Mutational analysis of a minibinder designed against TsaE

The target is TsaE from a Thiotrichales bacterium, a protein involved in making the tRNA modification threonylcarbamoyladenosine; the sequence used may be a single domain. The site comprises its N-terminal helix, its C-terminal strand and nearby loops. The 78-residue binder meets this site with its second strand and both helices. All structures and binding effects here come from computer models, and none is measured.

Target sequence: MQQLGATLALAIPKDKVTVIFLHGDLGAGKTTLVQGFIKALGYTGNVTSPTYNLVTEYPSLTPAVYHFDLYRLNSPEELEFMGIRDYFVSSSISLLEWPENGRGCLPVADIEITIAIQDISRVVNIKQL

Starting binder: RRARLREAEFEGRNGRRRTATVTLEIFEGEPTEESEREMEDALVRAVGIVLGYFFMPENMTEEELIERVRELRREANQ

Predicted complex (target, then binder):
């Protein structure tokens, strides 16, 4: 899963706004994919899900990276309070875990990734829209 | 551990825009030299197919896109 995240990070354009939705149950591998993604861009610190703060920003990366976890989002209106629209106005890459909880207040994804747990494997569907 | 590219599809709507969908299957297990090569091949092919429209010139072939992703991966590991 980390190698998939790393490979995606290397191939995504650096001069655009890219929005990535990550779907899958708890423990499917969403955060592991994000870890590989962010580390491949040169980040050397710990990469954990921002479950309580909704977002972790990586502004030192080029382009800037924003990691969202909407698992604990109470209502989509909380996204407006955090100023979520400001994250999508300049060259950046946003990775959103649990995007279904923000329905109605999120931009259209450029890439949707769905991770399903199977008995002996994980099945990953990647759709470019 | 290893990965397998199960399916790649391209969809056009109204004959204009093309969407790409790939499905990977990722297995746990002991790595071997063969399984690591299969993992790399599956990953670079999946990413090359799905991201071709974002990153590459329009007249690149699928094989050229895949090789470009492989090159990017090698450069990052050095």
């Amino acid at each position: 899963m980390q190698q998939l995240g790393a490979t995606l990070a290397l191939a995504i354009p650096k001069d655009k706004v890219t929005v990535i939705f990550l779907h899958g149950d708890l423990g499917a591998g969403k955060t592991t994919l994000v870890q590989g993604f962010i580390k491949a861009l040169g980040y050397t610190g710990n990469v954990t899900s921002p479950t309580y703060n909704l977002v972790t920003e990586y502004p030192s990366l080029t382009p800037a990276v924003y990691h969202f976890d909407l698992y604990r989002l109470n209502s989509p209106e909380e996204l407006e309070f955090m100023g979520i629209r400001d994250y999508f106005v300049s060259s950046s890459i946003s990775l959103l875990e649990w995007p279904e909880n923000g329905r109605g207040c999120l931009p259209v994804a450029d890439i949707e990734i769905t991770i399903a747990i199977q008995d002996i494997s994980r099945v990953v569907n990647i759709k470019q829209l | 551990r290893r990965a397998r590219l199960r399916e790649a599809e391209f969809e056009g709507r109204n004959g204009r825009r093309r969407t790409a969908t790939v499905t990977l299957e990722i297995f746990e297990g002991e790595p071997t030299e063969e399984s690591e090569r299969e993992m790399e091949d599956a990953l670079v092919r999946a990413v090359g197919i799905v991201l071709g429209y974002f990153f590459m010139p329009e007249n690149m072939t699928e094989e050229e896109l895949i090789e470009r992703v492989r090159e990017l991966r090698r450069e990052a590991n050095q």

Each round mutates the binder and compares the result with the working design, the best sequence so far.

1. Phe27Met has a neutral predicted effect and is not kept. At the end of the binder's second strand, phenylalanine packs against target Ile120 and Ser121, whereas methionine reaches only the serine. A new backbone hydrogen bond from binder Glu28 to target Ile120 may compensate.

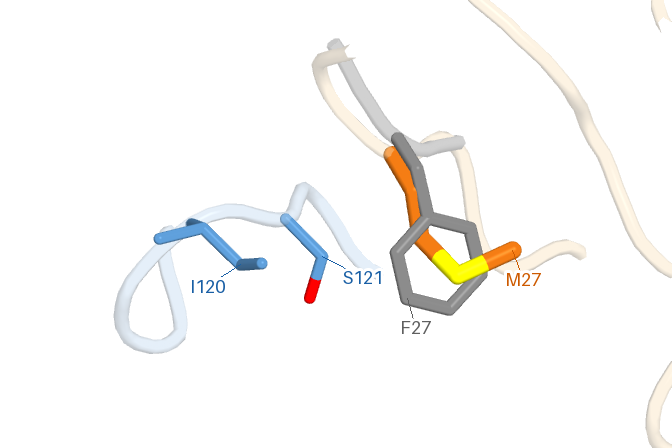
Phe27Met near target Ile120 and Ser121, with the old side chain gray, the new one orange and target residues blue. Here and below, any dashes link polar atoms that lie close in one sampled model; the description keeps to bonds found in a majority of the models.

2. Phe54Lys/Met56Tyr has a positive predicted effect and becomes the working design. In the first helix, Phe54 lies against target Pro13, Asp110 and Gln128. Lysine keeps the Gln128 contact, forms a salt bridge with Asp110 and hydrogen-bonds to the backbone of target Leu129. In the following loop, Tyr56 bonds to the backbone of target Ala11, where methionine has no steady partner. Either mutation could supply the gain.

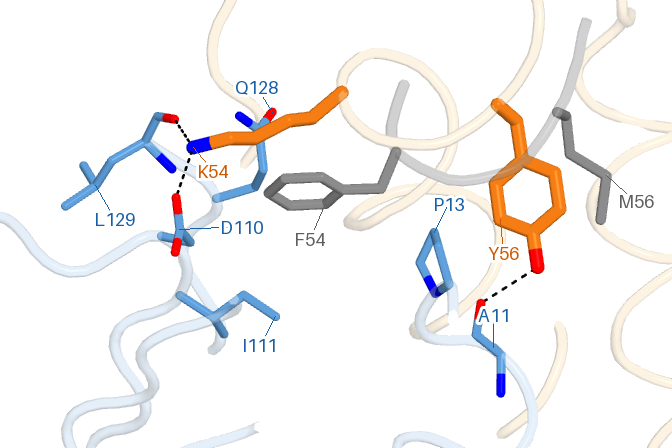
Phe54Lys/Met56Tyr with target Ala11, Pro13, Asp110, Gln128 and Leu129.

3. For Glu36Lys/Phe55Arg, both in the first helix, the predicted effect is negative. Lys36 gives up a faint contact with target Gln3. Phe55 rests on target Pro13 and Lys16; arginine keeps Pro13 and pairs with target Asp110, while binder Lys54 loses that salt bridge. The two cations may compete for one carboxylate.

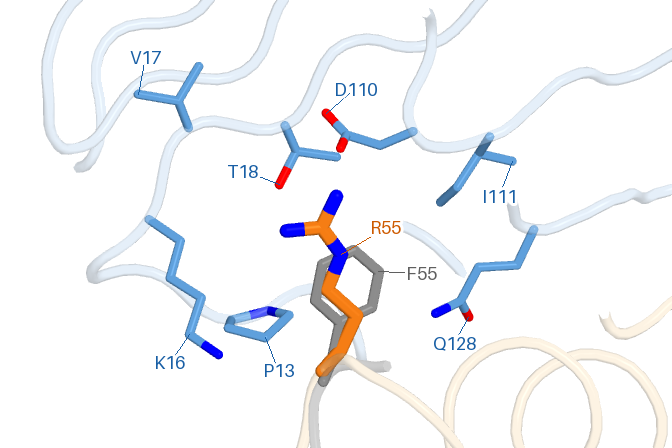
Phe55Arg among target Pro13, Lys16 and Asp110.

4. Phe27Leu/Leu72Val/Arg73His also has a negative predicted effect. Leu27 loses target Ile120. In the second helix, Val72 keeps target Leu10 and adds Ala11, but His73 retains only the hydrogen bond to target Thr7, losing arginine's packing there and its bond to target Gln3. Shorter reach is a possible cause, though the mutations are not separated.

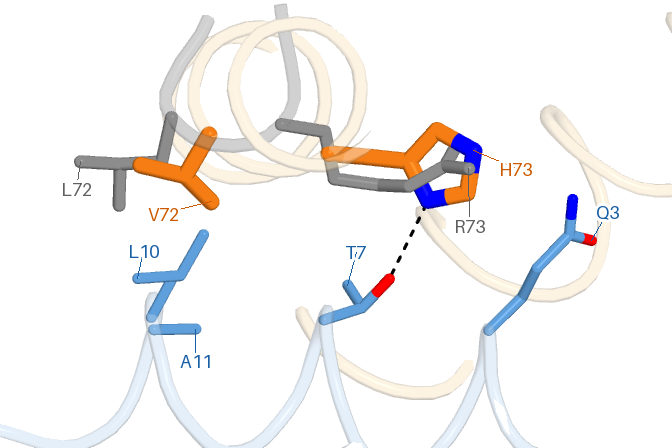
Leu72Val and Arg73His facing target Gln3, Thr7, Leu10 and Ala11.

5. With Ala20Val/Leu65Phe/Glu71Gln the predicted effect is positive, and all three are carried forward. Val20 preserves the backbone hydrogen bond to target Gln128. In the second helix, Phe65 newly grazes target Ala11, and position 71 stays off the interface. These contacts explain little, although valine's preference for strands may contribute.

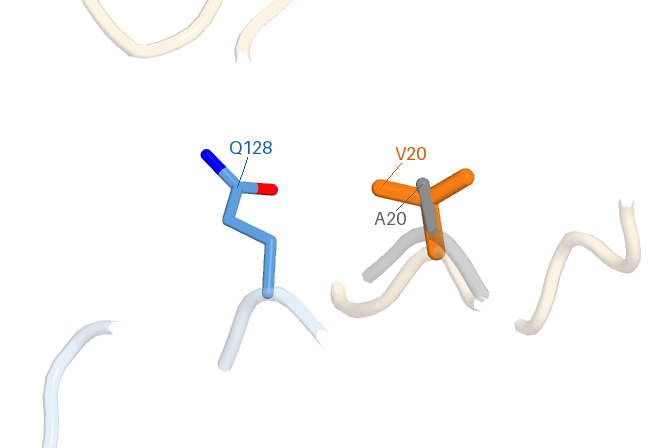
Ala20Val beside target Gln128.

6. Arg1Lys/Val50Phe has a strongly negative predicted effect. The N-terminal residue loses only a faint contact with target Gln3. In the first helix, Val50 packs on target Ile126, Lys127 and Gln128. Phenylalanine adds target Ile111, but binder Leu51 loses that partner and other packing lapses, suggesting that the ring crowds its neighbors.

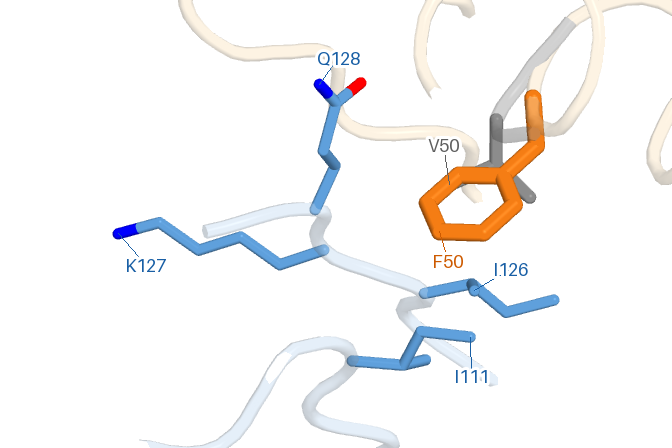
Val50Phe against target Ile111, Ile126, Lys127 and Gln128.

7. Met39Gln leaves the prediction essentially unchanged and is not adopted. Glutamine in the first helix packs against target Gln3, which methionine only brushes, but the closer contact brings no evident benefit.

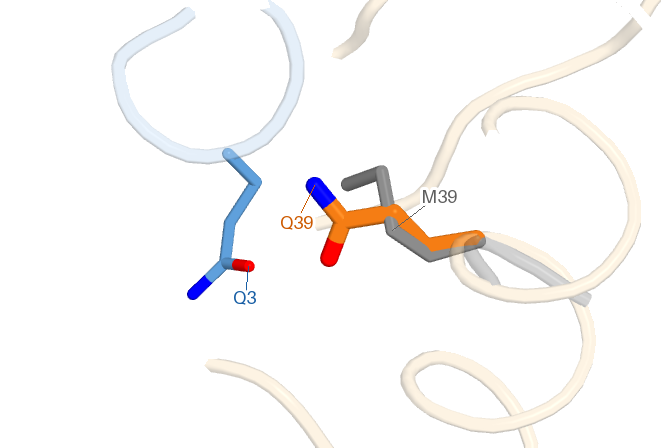
Met39Gln next to target Gln3.

8. The predicted effect of Arg18Ala/Glu28Arg/Tyr56Asp is negative. Ala18 and Arg28, previously in marginal contact, gain hydrogen bonds to target Gln128 and Ile120, respectively. However, Arg28 brings like charge close to target Arg122, and Asp56 abandons tyrosine's contacts with target Ala11 and Pro13. Both are plausible costs.

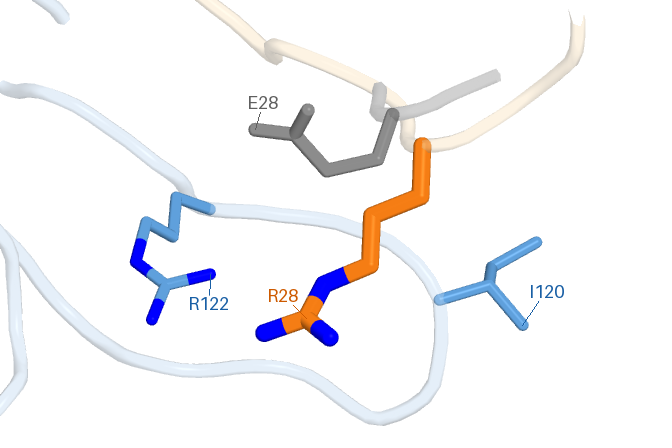
Glu28Arg near target Ile120 and Arg122.

9. Leu72Tyr alone produces a large negative predicted effect. Leucine packs against target Leu10, which tyrosine scarcely reaches. A new salt bridge between binder Glu28 and target Arg122 does not make up for the change. The long, polar-tipped ring appears to fit this hydrophobic contact poorly.

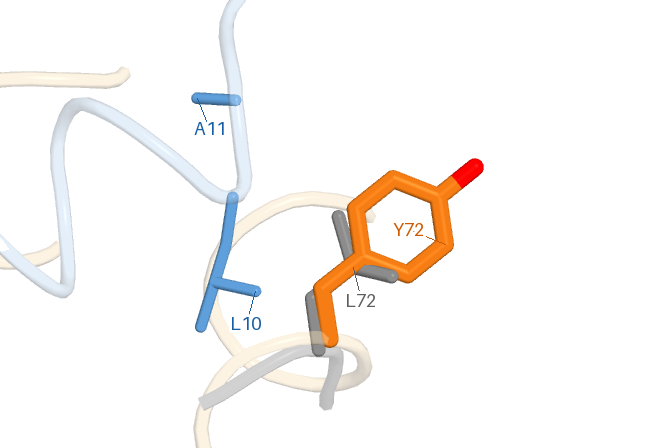
Leu72Tyr opposite target Leu10 and Ala11.

10. For Leu24Gln, the predicted effect is again strongly negative. Midway along the second strand, leucine packs on target Leu4 while its backbone pairs with target Val124. Glutamine bonds to target Arg122 instead, and binder Val20 moves from target Gln128 to Ile126. The strand thus slips by two residues, probably because a polar amide cannot replace the hydrophobic anchor.

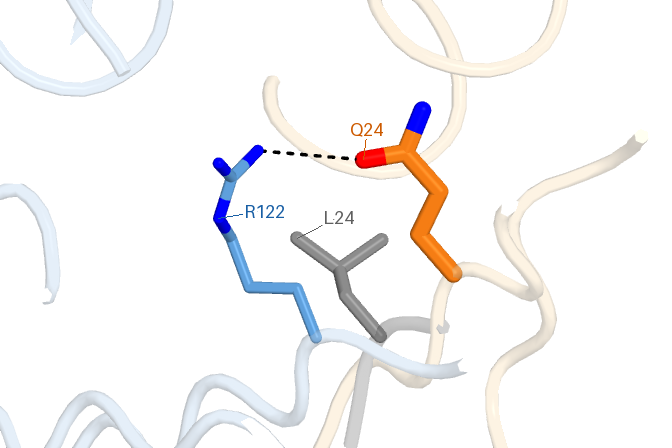
Leu24Gln and target Arg122, with the previous binder superimposed on the new pose.

11. Arg6Leu/Ala8Val/Leu51Val gives a positive predicted effect and is adopted. Leu6 and Val8, in the first strand, make no steady target contact. In the first helix, Val51 keeps target Ala11 and Ile12 but releases Ile111, which binder Val50 now contacts. Binder Arg18 also gains a hydrogen bond to target Gln128. The helix may seat better, but no single mutation can be credited.

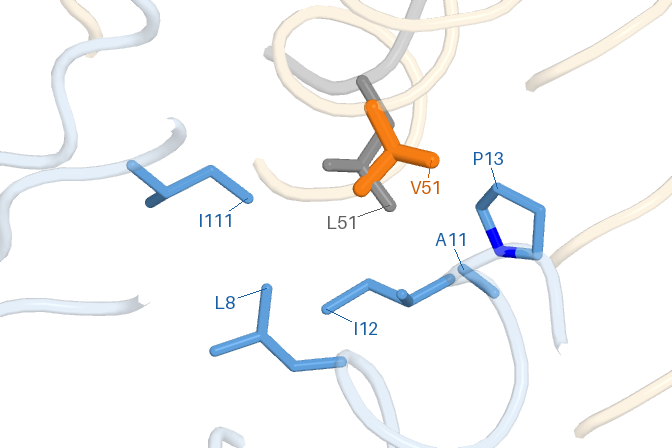
Leu51Val among target Leu8, Ala11, Ile12 and Ile111.

12. Thr21Leu/Val22Leu/Val47Ser has a strongly negative predicted effect, and the variant cannot be placed reliably on the target. In the working design, strand residues Thr21 and Val22 pack on target Lys127 and Ile126, and Val47 in the first helix packs on target Thr7 and Leu8. Losing two strand-favoring residues or putting serine at a hydrophobic contact could each be responsible.

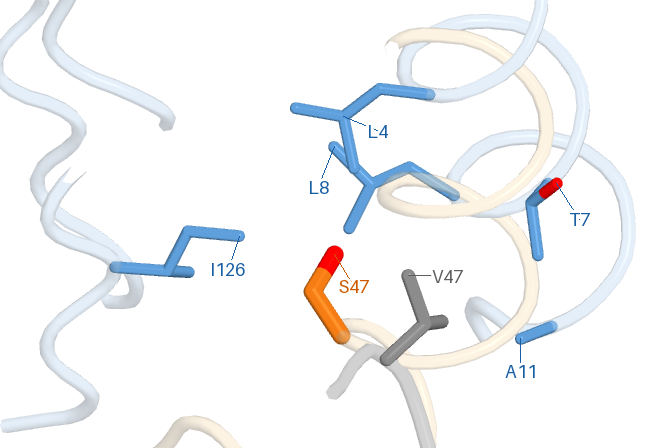
Val47Ser, superimposed on the earlier design's pose, near target Leu4, Thr7 and Leu8.

13. Arg18Leu/Leu72Thr is negative in its predicted effect. Position 18 keeps its backbone hydrogen bond to target Gln128, and position 72 still touches target Leu10. The contacts do not explain the decline, though threonine is less hydrophobic and less suited to a helix than leucine.

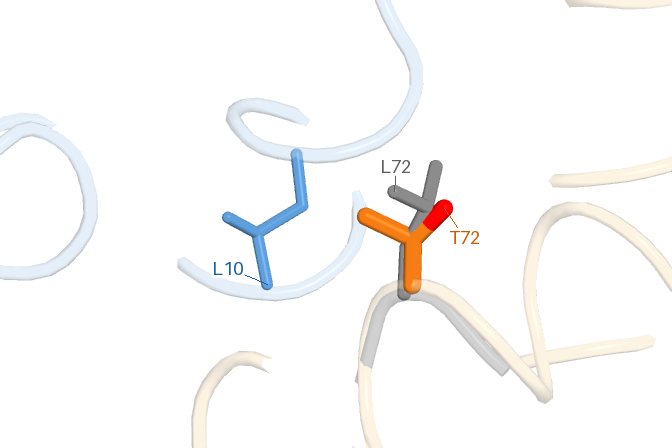
Leu72Thr beside target Leu10.

14. A large negative predicted effect follows Glu25Asp/Lys54Ile/Ala76Asp. Asp25 keeps the hydrogen bond to target Ser121 but loses packing on it and on target Val123. Ile54 touches target Ile111 and Gln128, yet cannot form lysine's bonds to target Asp110 and Leu129. In the second helix, Asp76 sets a charge against target Leu10 in place of a methyl group. Each could contribute.

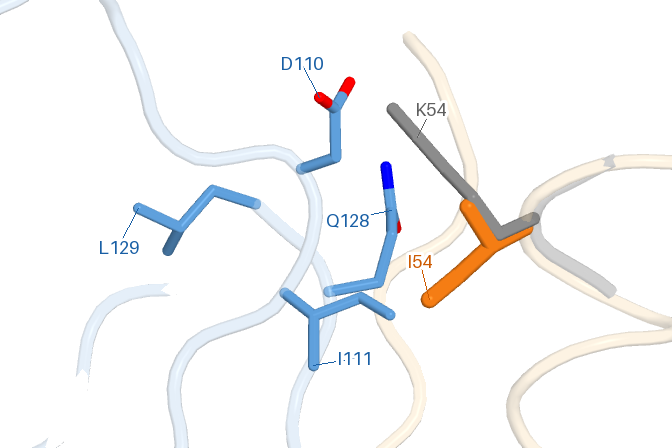
Lys54Ile with target Asp110, Ile111, Gln128 and Leu129.

15. Val47Trp/Lys54Asn likewise has a strongly negative predicted effect. Tryptophan extends beyond target Thr7 and Leu8 to Leu4, Ile113 and Ile126, while binder Val20 and Val22 lose packing, which suggests overfilling. Asn54 hydrogen-bonds to target Gln128 but forfeits the links to target Asp110 and Leu129. The broader contact of tryptophan does not rescue the pair.

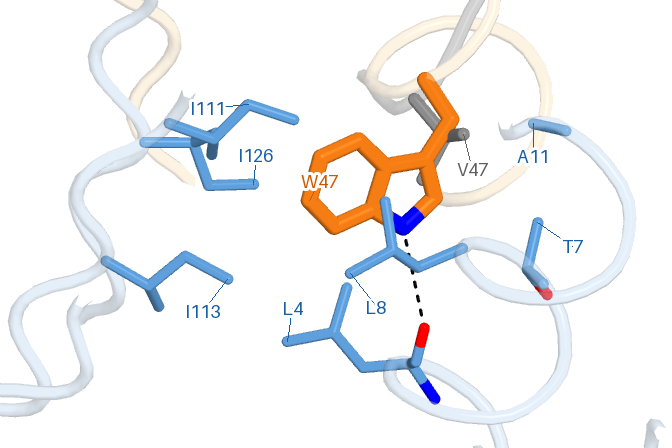
Val47Trp among target Leu4, Thr7, Leu8, Ile113 and Ile126.

16. With Val20Arg/Lys54Arg, the predicted effect is negative. Arg20 keeps the backbone pairing with target Gln128 but loses valine's packing on it. Arg54 preserves the salt bridge to target Asp110 but no longer engages target Leu129. Retaining the charge pair is therefore insufficient in this combination.

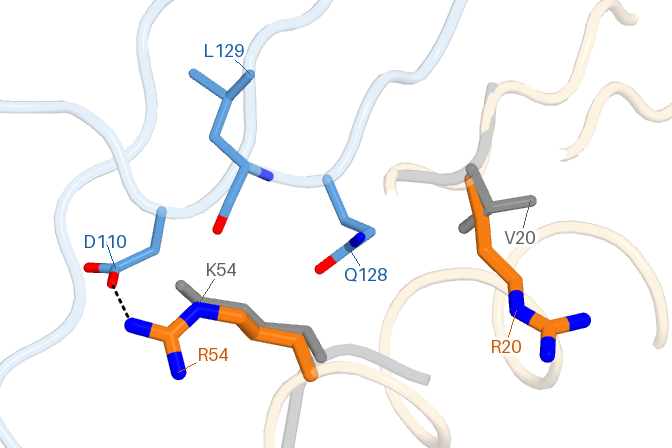
Val20Arg/Lys54Arg near target Asp110, Gln128 and Leu129.

17. Arg18Leu/Val69Trp/Arg73Tyr yields a negative predicted effect. Leu18 keeps the backbone bond to target Gln128, and Trp69 in the second helix rests on target Ala11 as valine does. Tyr73 packs on target Thr7 but lacks arginine's hydrogen bonds to it and to target Gln3. Those lost bonds, or the added bulk, may account for the result.

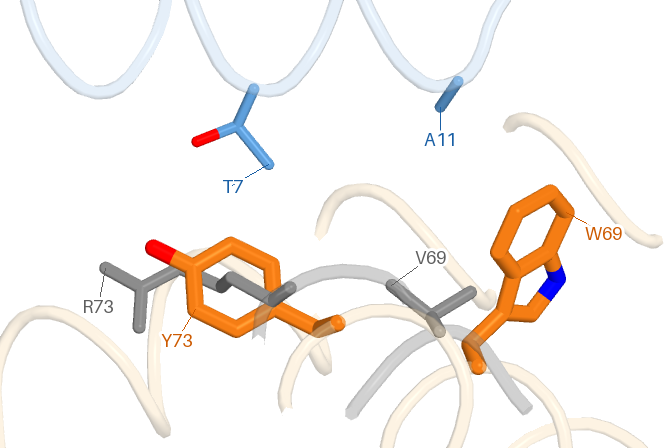
Val69Trp and Arg73Tyr near target Thr7 and Ala11, with the previous binder superimposed on the new pose.

18. The predicted effect of Tyr53Leu is positive, and it enters the working design. Both side chains pack from the first helix onto target Gln128, while packing on target Ile126 and Leu129 diminishes elsewhere. The contacts do not account for the gain; leucine's greater helix propensity is one possibility.

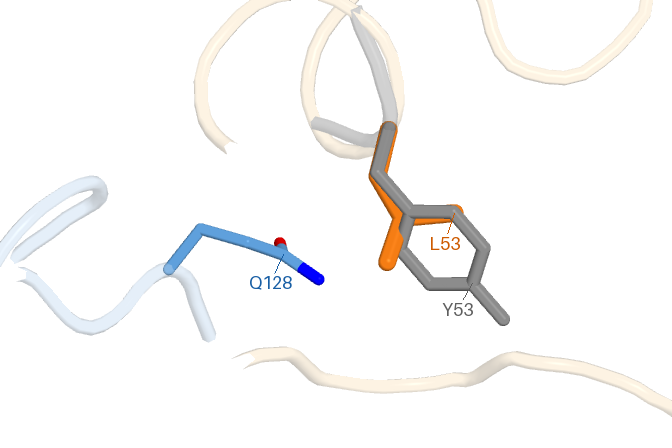
Tyr53Leu beside target Gln128.

19. Arg1Tyr/Phe55Tyr has a negative predicted effect. Tyr1 loses the faint contact with target Gln3. Tyr55 keeps target Pro13 and Lys16 and replaces packing on target Thr18 with a hydrogen bond, while binder Phe27 loses target Ile120. The new bond may not repay the cost of removing water from the hydroxyl.

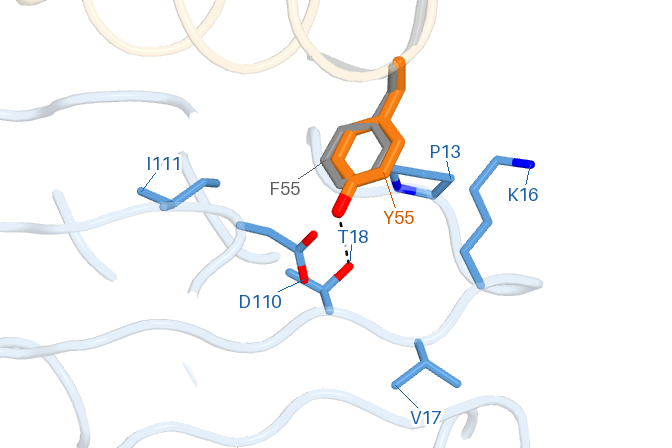
Phe55Tyr among target Pro13, Lys16 and Thr18.

The best design is that of round 18, which is predicted to be far better than the start. It carries Arg6Leu/Ala8Val/Ala20Val/Leu51Val/Tyr53Leu/Phe54Lys/Met56Tyr/Leu65Phe/Glu71Gln, and its interface is modelled with confidence.

Final binder: RRARLLEVEFEGRNGRRRTVTVTLEIFEGEPTEESEREMEDALVRAVGIVVGLKFYPENMTEEEFIERVRQLRREANQ

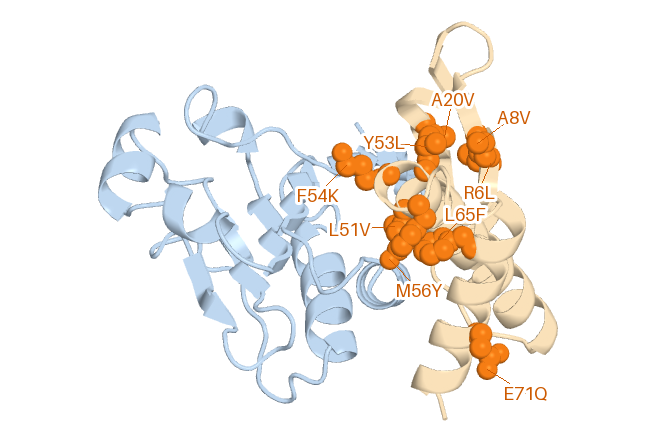
The final complex, with the target pale blue, the binder pale orange and side chains that differ from the start as orange spheres.

The predictions favor a binder strand whose residues 20, 22, 24 and 26 pair with the backbone of target Gln128, Ile126, Val124 and Arg122, held in register by Leu24 against target Leu4. In the binder's first helix, they favor compact aliphatic side chains: valine at 47, 50 and 51, facing target Leu8, Ile126 and Ile12, and leucine at 53 against target Gln128. At the edge of this patch, the favored arrangement has Lys54 bridging target Asp110 and the Leu129 backbone, with Phe55 and Tyr56 on target Pro13. In the second helix, it has Leu72 and Ala76 on target Leu10, and Arg73 bonding to target Gln3 and Thr7.

The models disfavor glutamine at binder position 24 and tyrosine at 72, each tested alone. Combined mutations also argue, less directly, against large rings at 47 or 50, serine at 47, aspartate at 56 or 76, a competing cation at 55 and arginine at 28 beside target Arg122.